Minibinder design against a DoxX family protein

The target is a protein of the DoxX family. Its binding site is almost entirely helical and mixes nonpolar side chains with acidic and basic ones.

Target sequence: MSLPALILRGTAGAFLLQSGWGKKDLPKKGYEGLQEMAKTGVPQVADLDPTVFGKVLAYGELGLGGALLTPVVSNRLAGLGLTAFSAGMLTMYFRNDEMTQDDGIRPSAKGVTLAKDSWLLAIGLALFFLKDKKKAKKDRKKKRKAEAKRSEDN

The starting design is an 87-residue minibinder that lays its first helix along the site and adds contacts from its second.

Starting design: HHHGMRAARRLRRVLRLAARYYALLYREDRVFIDYNAAKLEYKRAIEEGSEEAMKEAARARAEMDEADEELERIQRRERRVLRLIAQ

Predicted structure:
């Protein structure tokens, strides 16, 4: 894992692990509030039991945080998961008038909390497009093979 | 040797400030959750409309206002910590 990947995955992973930890044991009112917020972005979540919704969210964040912190998960897969998560969170930001100022872009005081998900989106995209050490090693091997074959034919 | 000790001190300072920033993020998330819970209580009480529900709505509104003030305080501290990290 490259140094940029370590920094990005370490910071985003620690954040999500902490975030999920804070949500795993909320009273039902807390989960109901989170669900009401989430349905402004993804209306389909309204069909779920509030506690089921909240637990899925909490353990989803813990799972994604864990996946970011383990080298077994590739940068591409970790980046995809983080991008999907943060894009979902940003729907609540843009579709809820309480979160933005009059221009629909700049955050209100309350929206600042959700606006940080744009950073997670950027990190997710960066990880998705970041080259893997294994892929780079494979590409060098392929290049050497192609060079050796050219020498052999000549 | 003095260059290595200065680098180590800077790294430890940055890590300490990052830990403080993460603690602020955790508290911010908790307050935001409390805000949303209070907001839902407020909406339900307004929809019910009884005299008892109006008292509950007033209490829930006060909780929302307290959460708003705390969010702003936390966000000011977050900005200060980020400025210190950037130095």

No affinity measurements lie behind this account; all structures and binding outcomes are computed predictions. Each trial is made on, and compared with, the best design so far, called the reference. Replacements are always in the binder.

I'd call the first replacement, Leu25 to Ser, neutral for predicted binding. On the first helix, Leu25 rests against target Phe15 and Lys116, whereas serine only hydrogen bonds to Lys116. Binder Asp29 also loses its salt bridge to target Lys23. The new bond may offset these losses, and the starting design remains the reference.

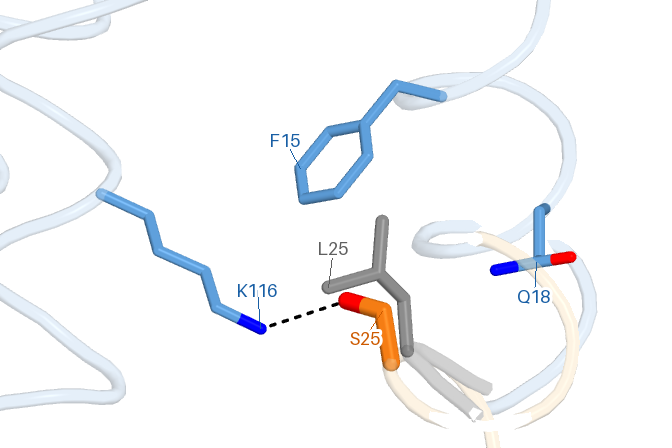
Leu25 to Ser beside target Phe15, Gln18 and Lys116, with the old side chain gray, the new one orange and target residues blue. Dashes in these pictures mark polar contacts in a single prediction; the discussion ignores those that don't recur across predictions.

With Tyr21 to Asp and Leu40 to Ile, both on the first helix, the binder's modelled hold loosens greatly. Tyr21 only grazes target Lys116 and Trp119, and aspartate makes no lasting contact. Leu40 lies against target Glu32 and Glu36, while isoleucine reaches only Glu36. These small changes hardly explain so large a loss, and neither replacement can be blamed separately.

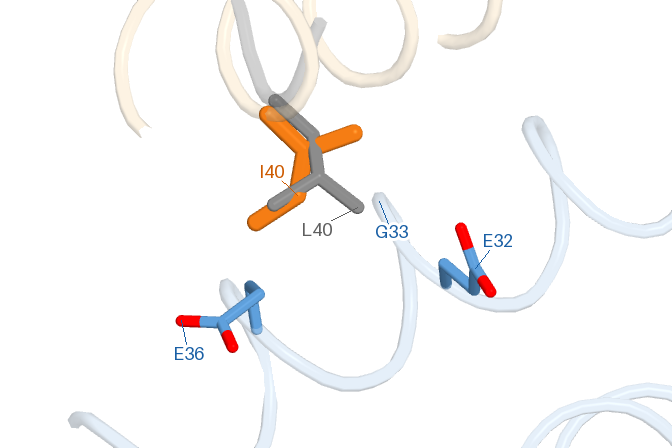
Leu40 to Ile with target Glu32, Gly33 and Glu36.

For Asp68 to Val, on the second helix, the predicted effect on binding is favorable. Aspartate forms a salt bridge with target Lys110, and valine leans against that same lysine. Lysine has a long hydrocarbon stem, and covering it may be worth more than an ion pair that competes with water. Binder Glu28 loses its packing against target Thr113 but retains its hydrogen bond. The Val68 design becomes the reference.

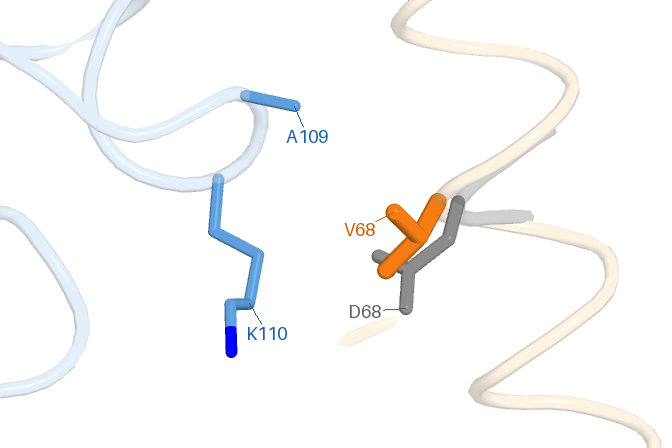
Asp68 to Val with target Ala109 and Lys110.

The Leu40 to Lys variant is one to drop, as it is predicted to bind worse. Like leucine, lysine lies against target Glu32 and Glu36, but it forms a salt bridge with neither. Binder Arg44 loses its bridge to Glu32, and binder Lys43 now sits near binder Lys39. Another positive charge probably unsettles this already basic stretch of helix.

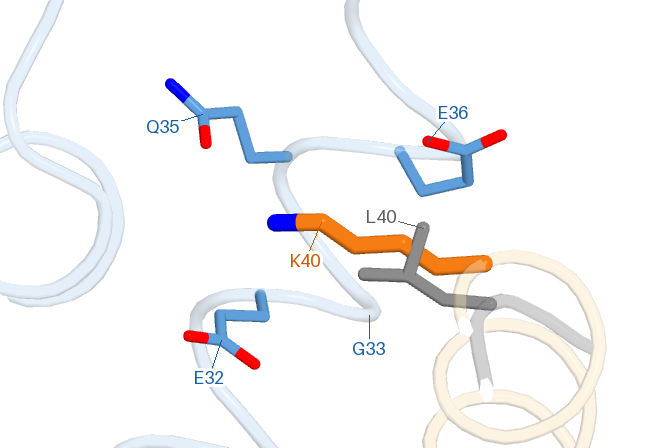
Leu40 to Lys with target Glu32, Gly33, Gln35 and Glu36.

Introduced together on the first helix, Asp29 to Val and Arg44 to Pro are a major setback for predicted binding. Valine gives up the salt bridge to target Lys23 and only brushes that residue and Thr113. Proline gives up the bridge to target Glu32, and the neighboring one from binder Lys43 to target Glu36 goes too. Proline also tends to disrupt helices, but the two replacements' shares of the loss are unknown.

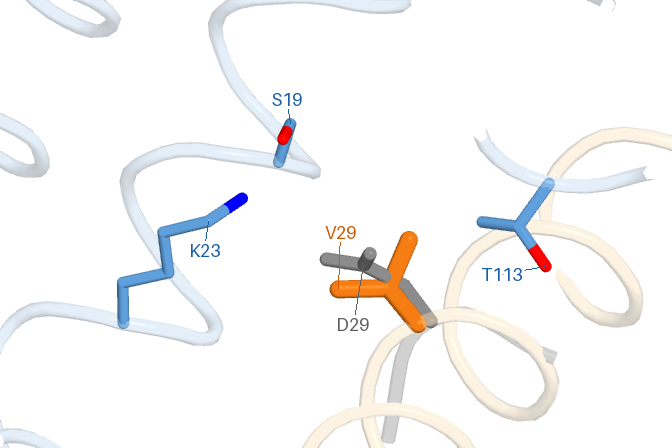
Asp29 to Val with target Ser19, Lys23 and Thr113.

Against the reference, the Tyr26 to Gln variant loses heavily on predicted affinity. The tyrosine, on the first helix, covers target Gln18 and Gly22, while glutamine touches only Gln18. Glycine leaves an open patch on a helix surface, which a flat ring probably covers much better than a flexible, polar side chain can.

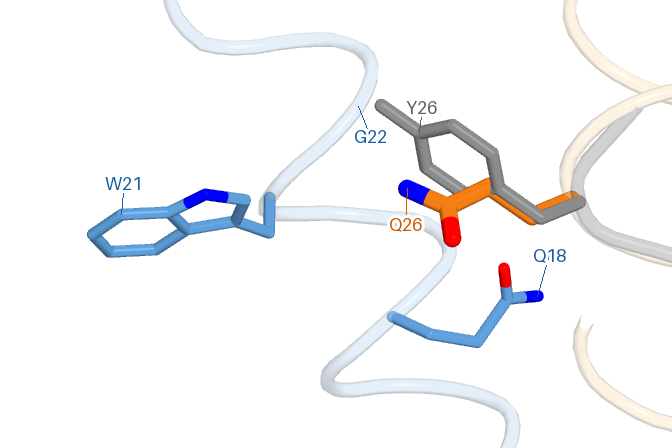
Tyr26 to Gln with target Gln18, Trp21 and Gly22.

I'd call Leu25 to Met with Ala37 to Pro a loser for predicted binding. Methionine keeps the contact with target Phe15 but not Lys116, and proline touches target Lys29 as alanine does. The nearby binder tyrosines shift and find some new contacts, but Tyr22 loses target Gln18 and Tyr26 leaves Gly22. A proline within the first helix could cause such a shift, though this pairing does not isolate it.

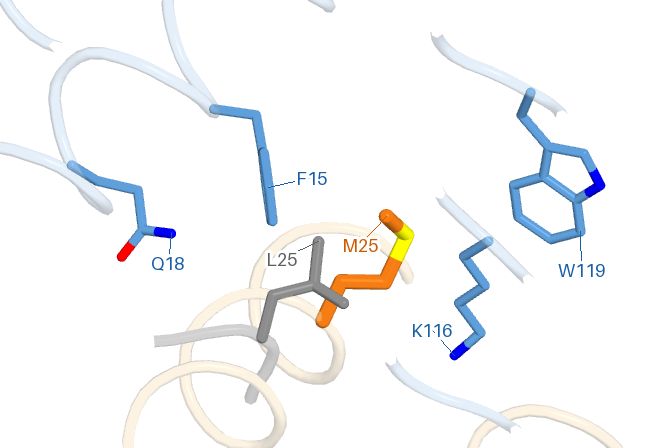
Leu25 to Met with target Phe15, Gln18, Lys116 and Trp119.

With Leu40 to Phe and Glu78 to Ala, the modelled grip on the target weakens. Phenylalanine meets the same target glutamates as leucine, while alanine removes the second helix's salt bridge to target Lys116. Binder Arg44 again parts from target Glu32, and binder Glu28 loses its hydrogen bond to Thr113. The lost polar contacts may explain the result, with either replacement or both responsible.

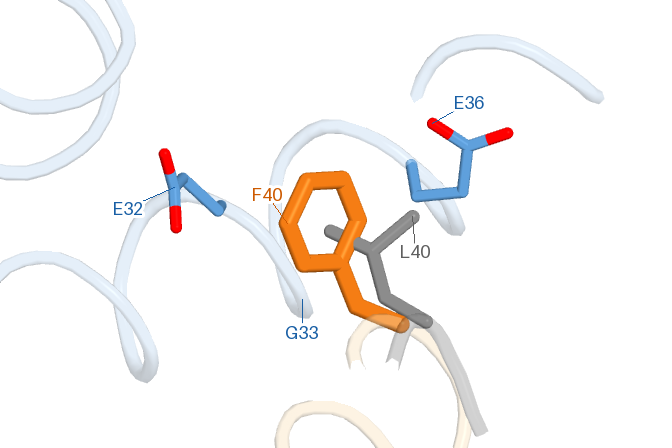
Leu40 to Phe with target Glu32, Gly33 and Glu36.

The computed verdict on Arg30 to Glu, in the first helix, is neutral. Arginine hydrogen bonds to the backbone of target Gly22, and glutamate has no settled contact. Since even a charge reversal is tolerated, that bond appears to contribute little. The reference keeps Arg30.

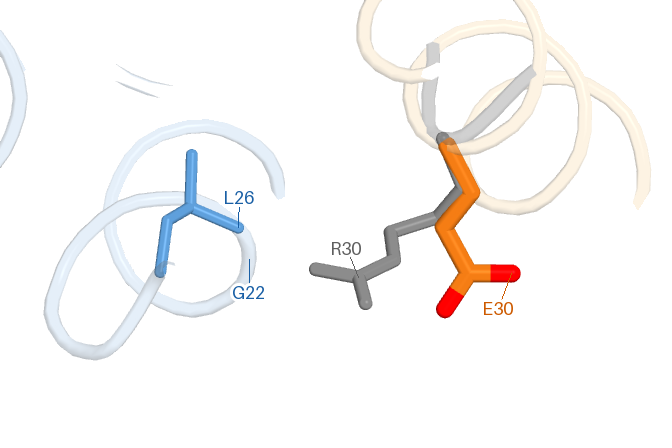
Arg30 to Glu with target Gly22 and Leu26.

The variant with Tyr21 to Arg and Phe32 to Leu is a clear discard, predicted to bind far worse. Arginine brings a positive charge near target Lys116. Phe32, on the first helix, nestles among target Met37, Met99, Thr113 and Leu114, and leucine reaches only Met37 and Thr113. Binder Tyr22 also loses target Gln18, and binder Asp29 its salt bridge. Repulsion and poorer nonpolar packing could both contribute.

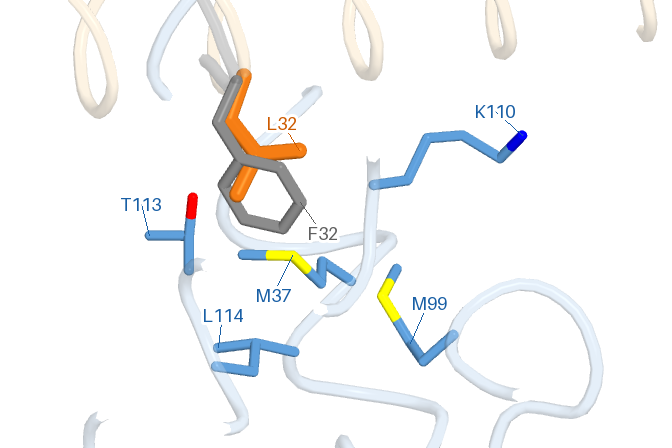
Phe32 to Leu with target Met37, Met99, Lys110, Thr113 and Leu114.

Placed in this binder, Asp29 to Phe is a severe setback for predicted binding. The ring touches target Lys23, Leu34 and Thr113, but the salt bridge to Lys23 is gone and binder Tyr22 no longer leans on target Gln18. The bridge also vanished in the neutral Ser25 trial, so its loss is probably not the whole explanation. A nonpolar side chain may simply suit this polar spot badly, which fits the Val29 trial too.

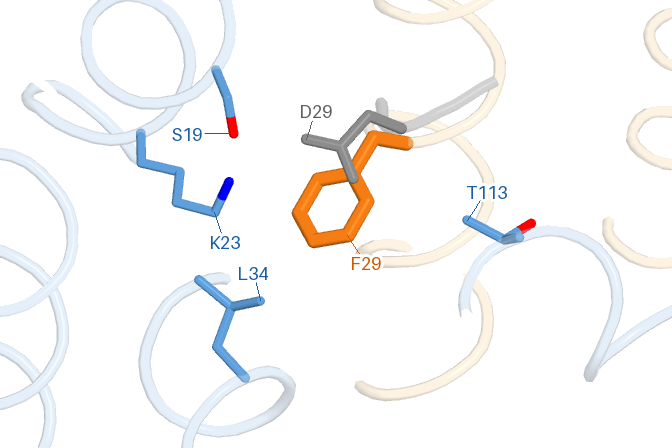
Asp29 to Phe with target Ser19, Lys23, Leu34 and Thr113.

Compared with the reference, Phe32 to Leu alone loses on predicted affinity. Leucine keeps target Met37 and Thr113 and picks up Lys110, but falls short of Met99 and Leu114. This hollow seems to need the larger ring. The loss is smaller than when Tyr21 to Arg accompanies it, suggesting that the arginine carries its own cost.

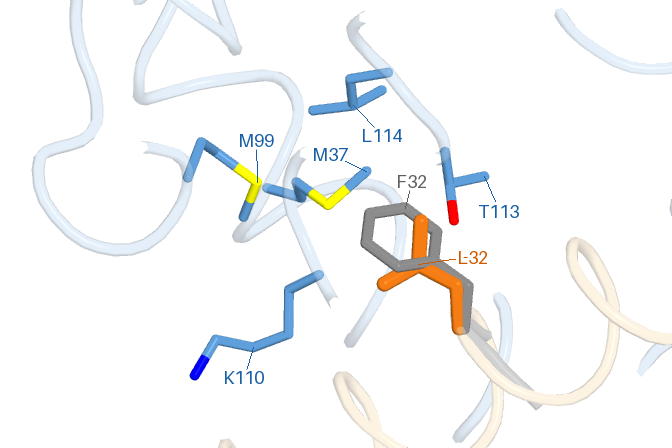
Phe32 to Leu, made alone, with target Met37, Met99, Lys110, Thr113 and Leu114.

I'd call Glu28 to Ser, on the first helix, neutral for modelled binding. Serine preserves the hydrogen bond to target Thr113 but not the salt bridge to Lys116, and binder Asp29 loses its bridge to Lys23. The charge at position 28 seems dispensable, perhaps because binder Glu78 still pairs with Lys116. Glu28 stays.

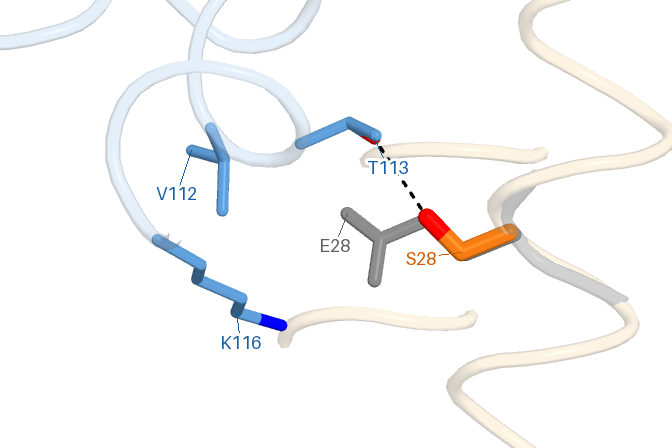
Glu28 to Ser with target Val112, Thr113 and Lys116.

With Lys43 to Phe and Glu72 to Ala, the predicted hold slackens. Lys43, on the first helix, forms a salt bridge with target Glu36, and Glu72, on the second, touches target Ala109. Neither new side chain engages the target consistently. Both helices thus give up a contact, and the trial cannot say which matters more.

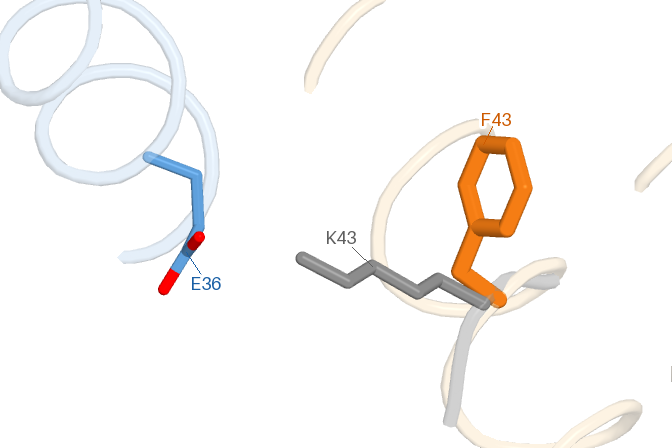
Lys43 to Phe with target Glu36.

For Tyr35 to Glu, on the first helix, the prediction is neutral. Tyrosine hydrogen bonds to target Glu98 and lies against it and Lys110. Glutamate leaves Glu98 and forms a salt bridge with Lys110, which binder Phe32 and Asn36 now also contact, while binder Lys43 loses its bridge to Glu36. Gains and losses apparently balance, and the reference keeps Tyr35.

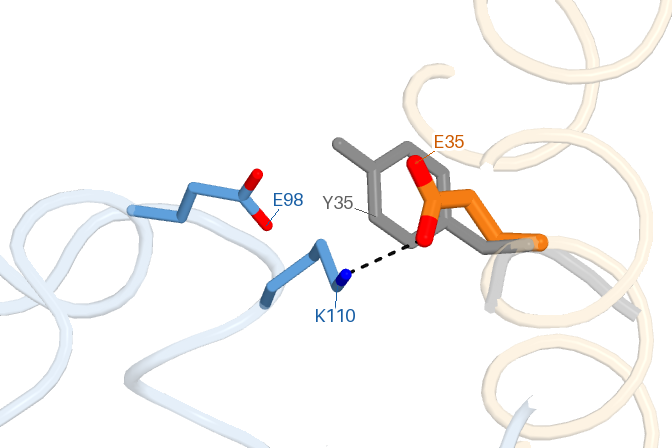
Tyr35 to Glu with target Glu98 and Lys110.

The Glu28 to Arg variant is dropped, with weaker binding predicted. Arginine lies along target Val112 and Thr113, but loses the hydrogen bond to Thr113 and turns attraction to Lys116 into likely repulsion. Binder Gln75 also loses its hydrogen bond to the backbone of target Ala109, and binder Asp29 its salt bridge. Given the serine result, this position seems to tolerate losing its negative charge but not gaining a positive one.

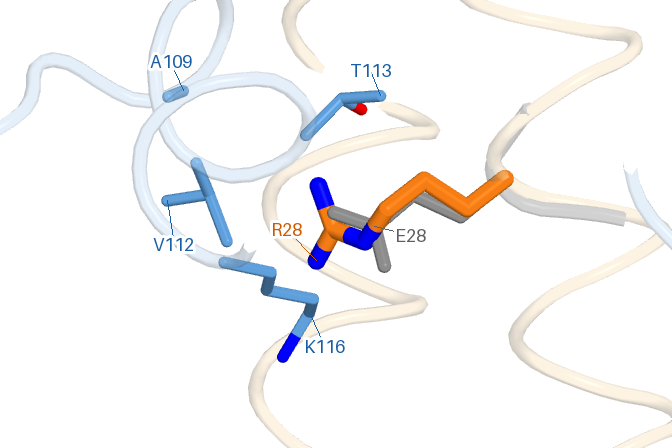
Glu28 to Arg with target Ala109, Val112, Thr113 and Lys116.

Introduced together, Leu25 to Ser and Asp29 to Glu are an improvement for predicted binding. Serine again trades packing for a hydrogen bond to target Lys116. Glutamate, one carbon longer than aspartate, keeps the salt bridge to Lys23, hydrogen bonds to target Ser19 and lies against Ser19 and Thr113, although it nears the similarly charged target Glu61. Binder Tyr21 now hydrogen bonds to Lys116 and rests on target Trp119, while binder Glu28 loses its bond to Thr113. Ser25 alone was neutral in the starting design, which points to Glu29 or the combination as the source of the gain. Both replacements join Val68 in the new reference.

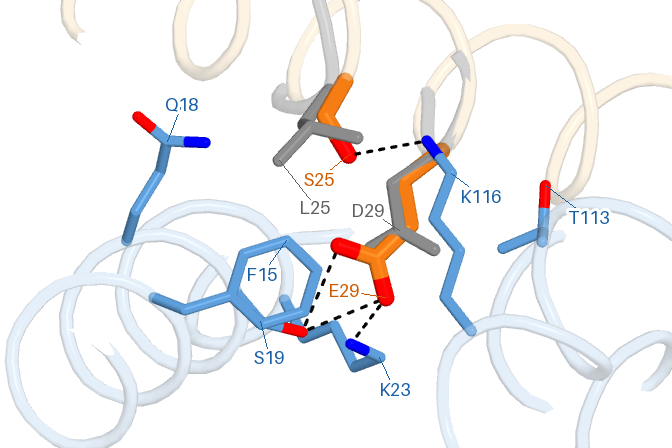
Asp29 to Glu and Leu25 to Ser with target Phe15, Gln18, Ser19, Lys23, Thr113 and Lys116.

Against this reference, the Leu71 to Trp variant loses by a wide margin on predicted affinity. Leu71, on the second helix, only skims target Ala109 and Lys110. Tryptophan presses against Lys110 and hydrogen bonds to Thr113, which binder Glu28 also engages again. However, binder Tyr21 and Ser25 lose their hydrogen bonds to target Lys116, and binder Glu29 comes off Thr113. The bulky ring may gain its contacts by nudging the first helix out of position.

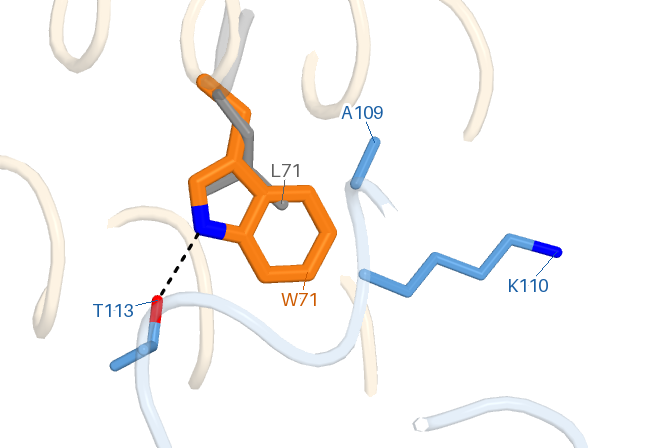
Leu71 to Trp with target Ala109, Lys110 and Thr113.

The best design overall carries Leu25 to Ser, Asp29 to Glu and Asp68 to Val. It is predicted to bind far better than the starting design, and its interface is modelled with confidence.

Final design: HHHGMRAARRLRRVLRLAARYYALSYREERVFIDYNAAKLEYKRAIEEGSEEAMKEAARARAEMDEAVEELERIQRRERRVLRLIAQ

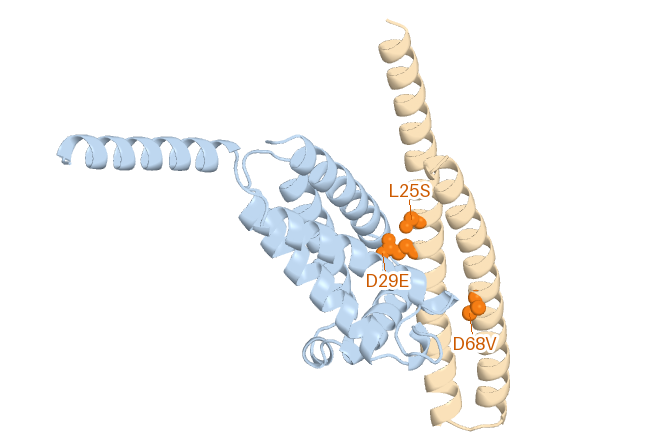
The whole final complex, with the target pale blue, the binder pale orange and the side chains that differ from the start as orange spheres.

The predictions favor aromatic rings at binder position 26, over target Gln18 and Gly22, and position 32, among target Met37, Met99, Thr113 and Leu114. Binder Tyr22 and Ile33 also supply packing but were never varied, and Tyr21 seems worth keeping, though it was changed only in pairs. Position 29 does best with an acid, apparently glutamate, that reaches target Ser19 and Lys23, accompanied here by serine at 25. Position 68 prefers valine to aspartate beside target Lys110. Near the target's Glu32 and Glu36, nothing tried improves on binder Leu40, Lys43 and Arg44. Binder positions 30 and 35 tolerate glutamate, and 28 tolerates serine.

The predictions argue against positive charge near target Lys116, nonpolar side chains at binder position 29, lysine at 40 and tryptophan at 71. Prolines in the first helix also look unpromising, although neither was tried alone.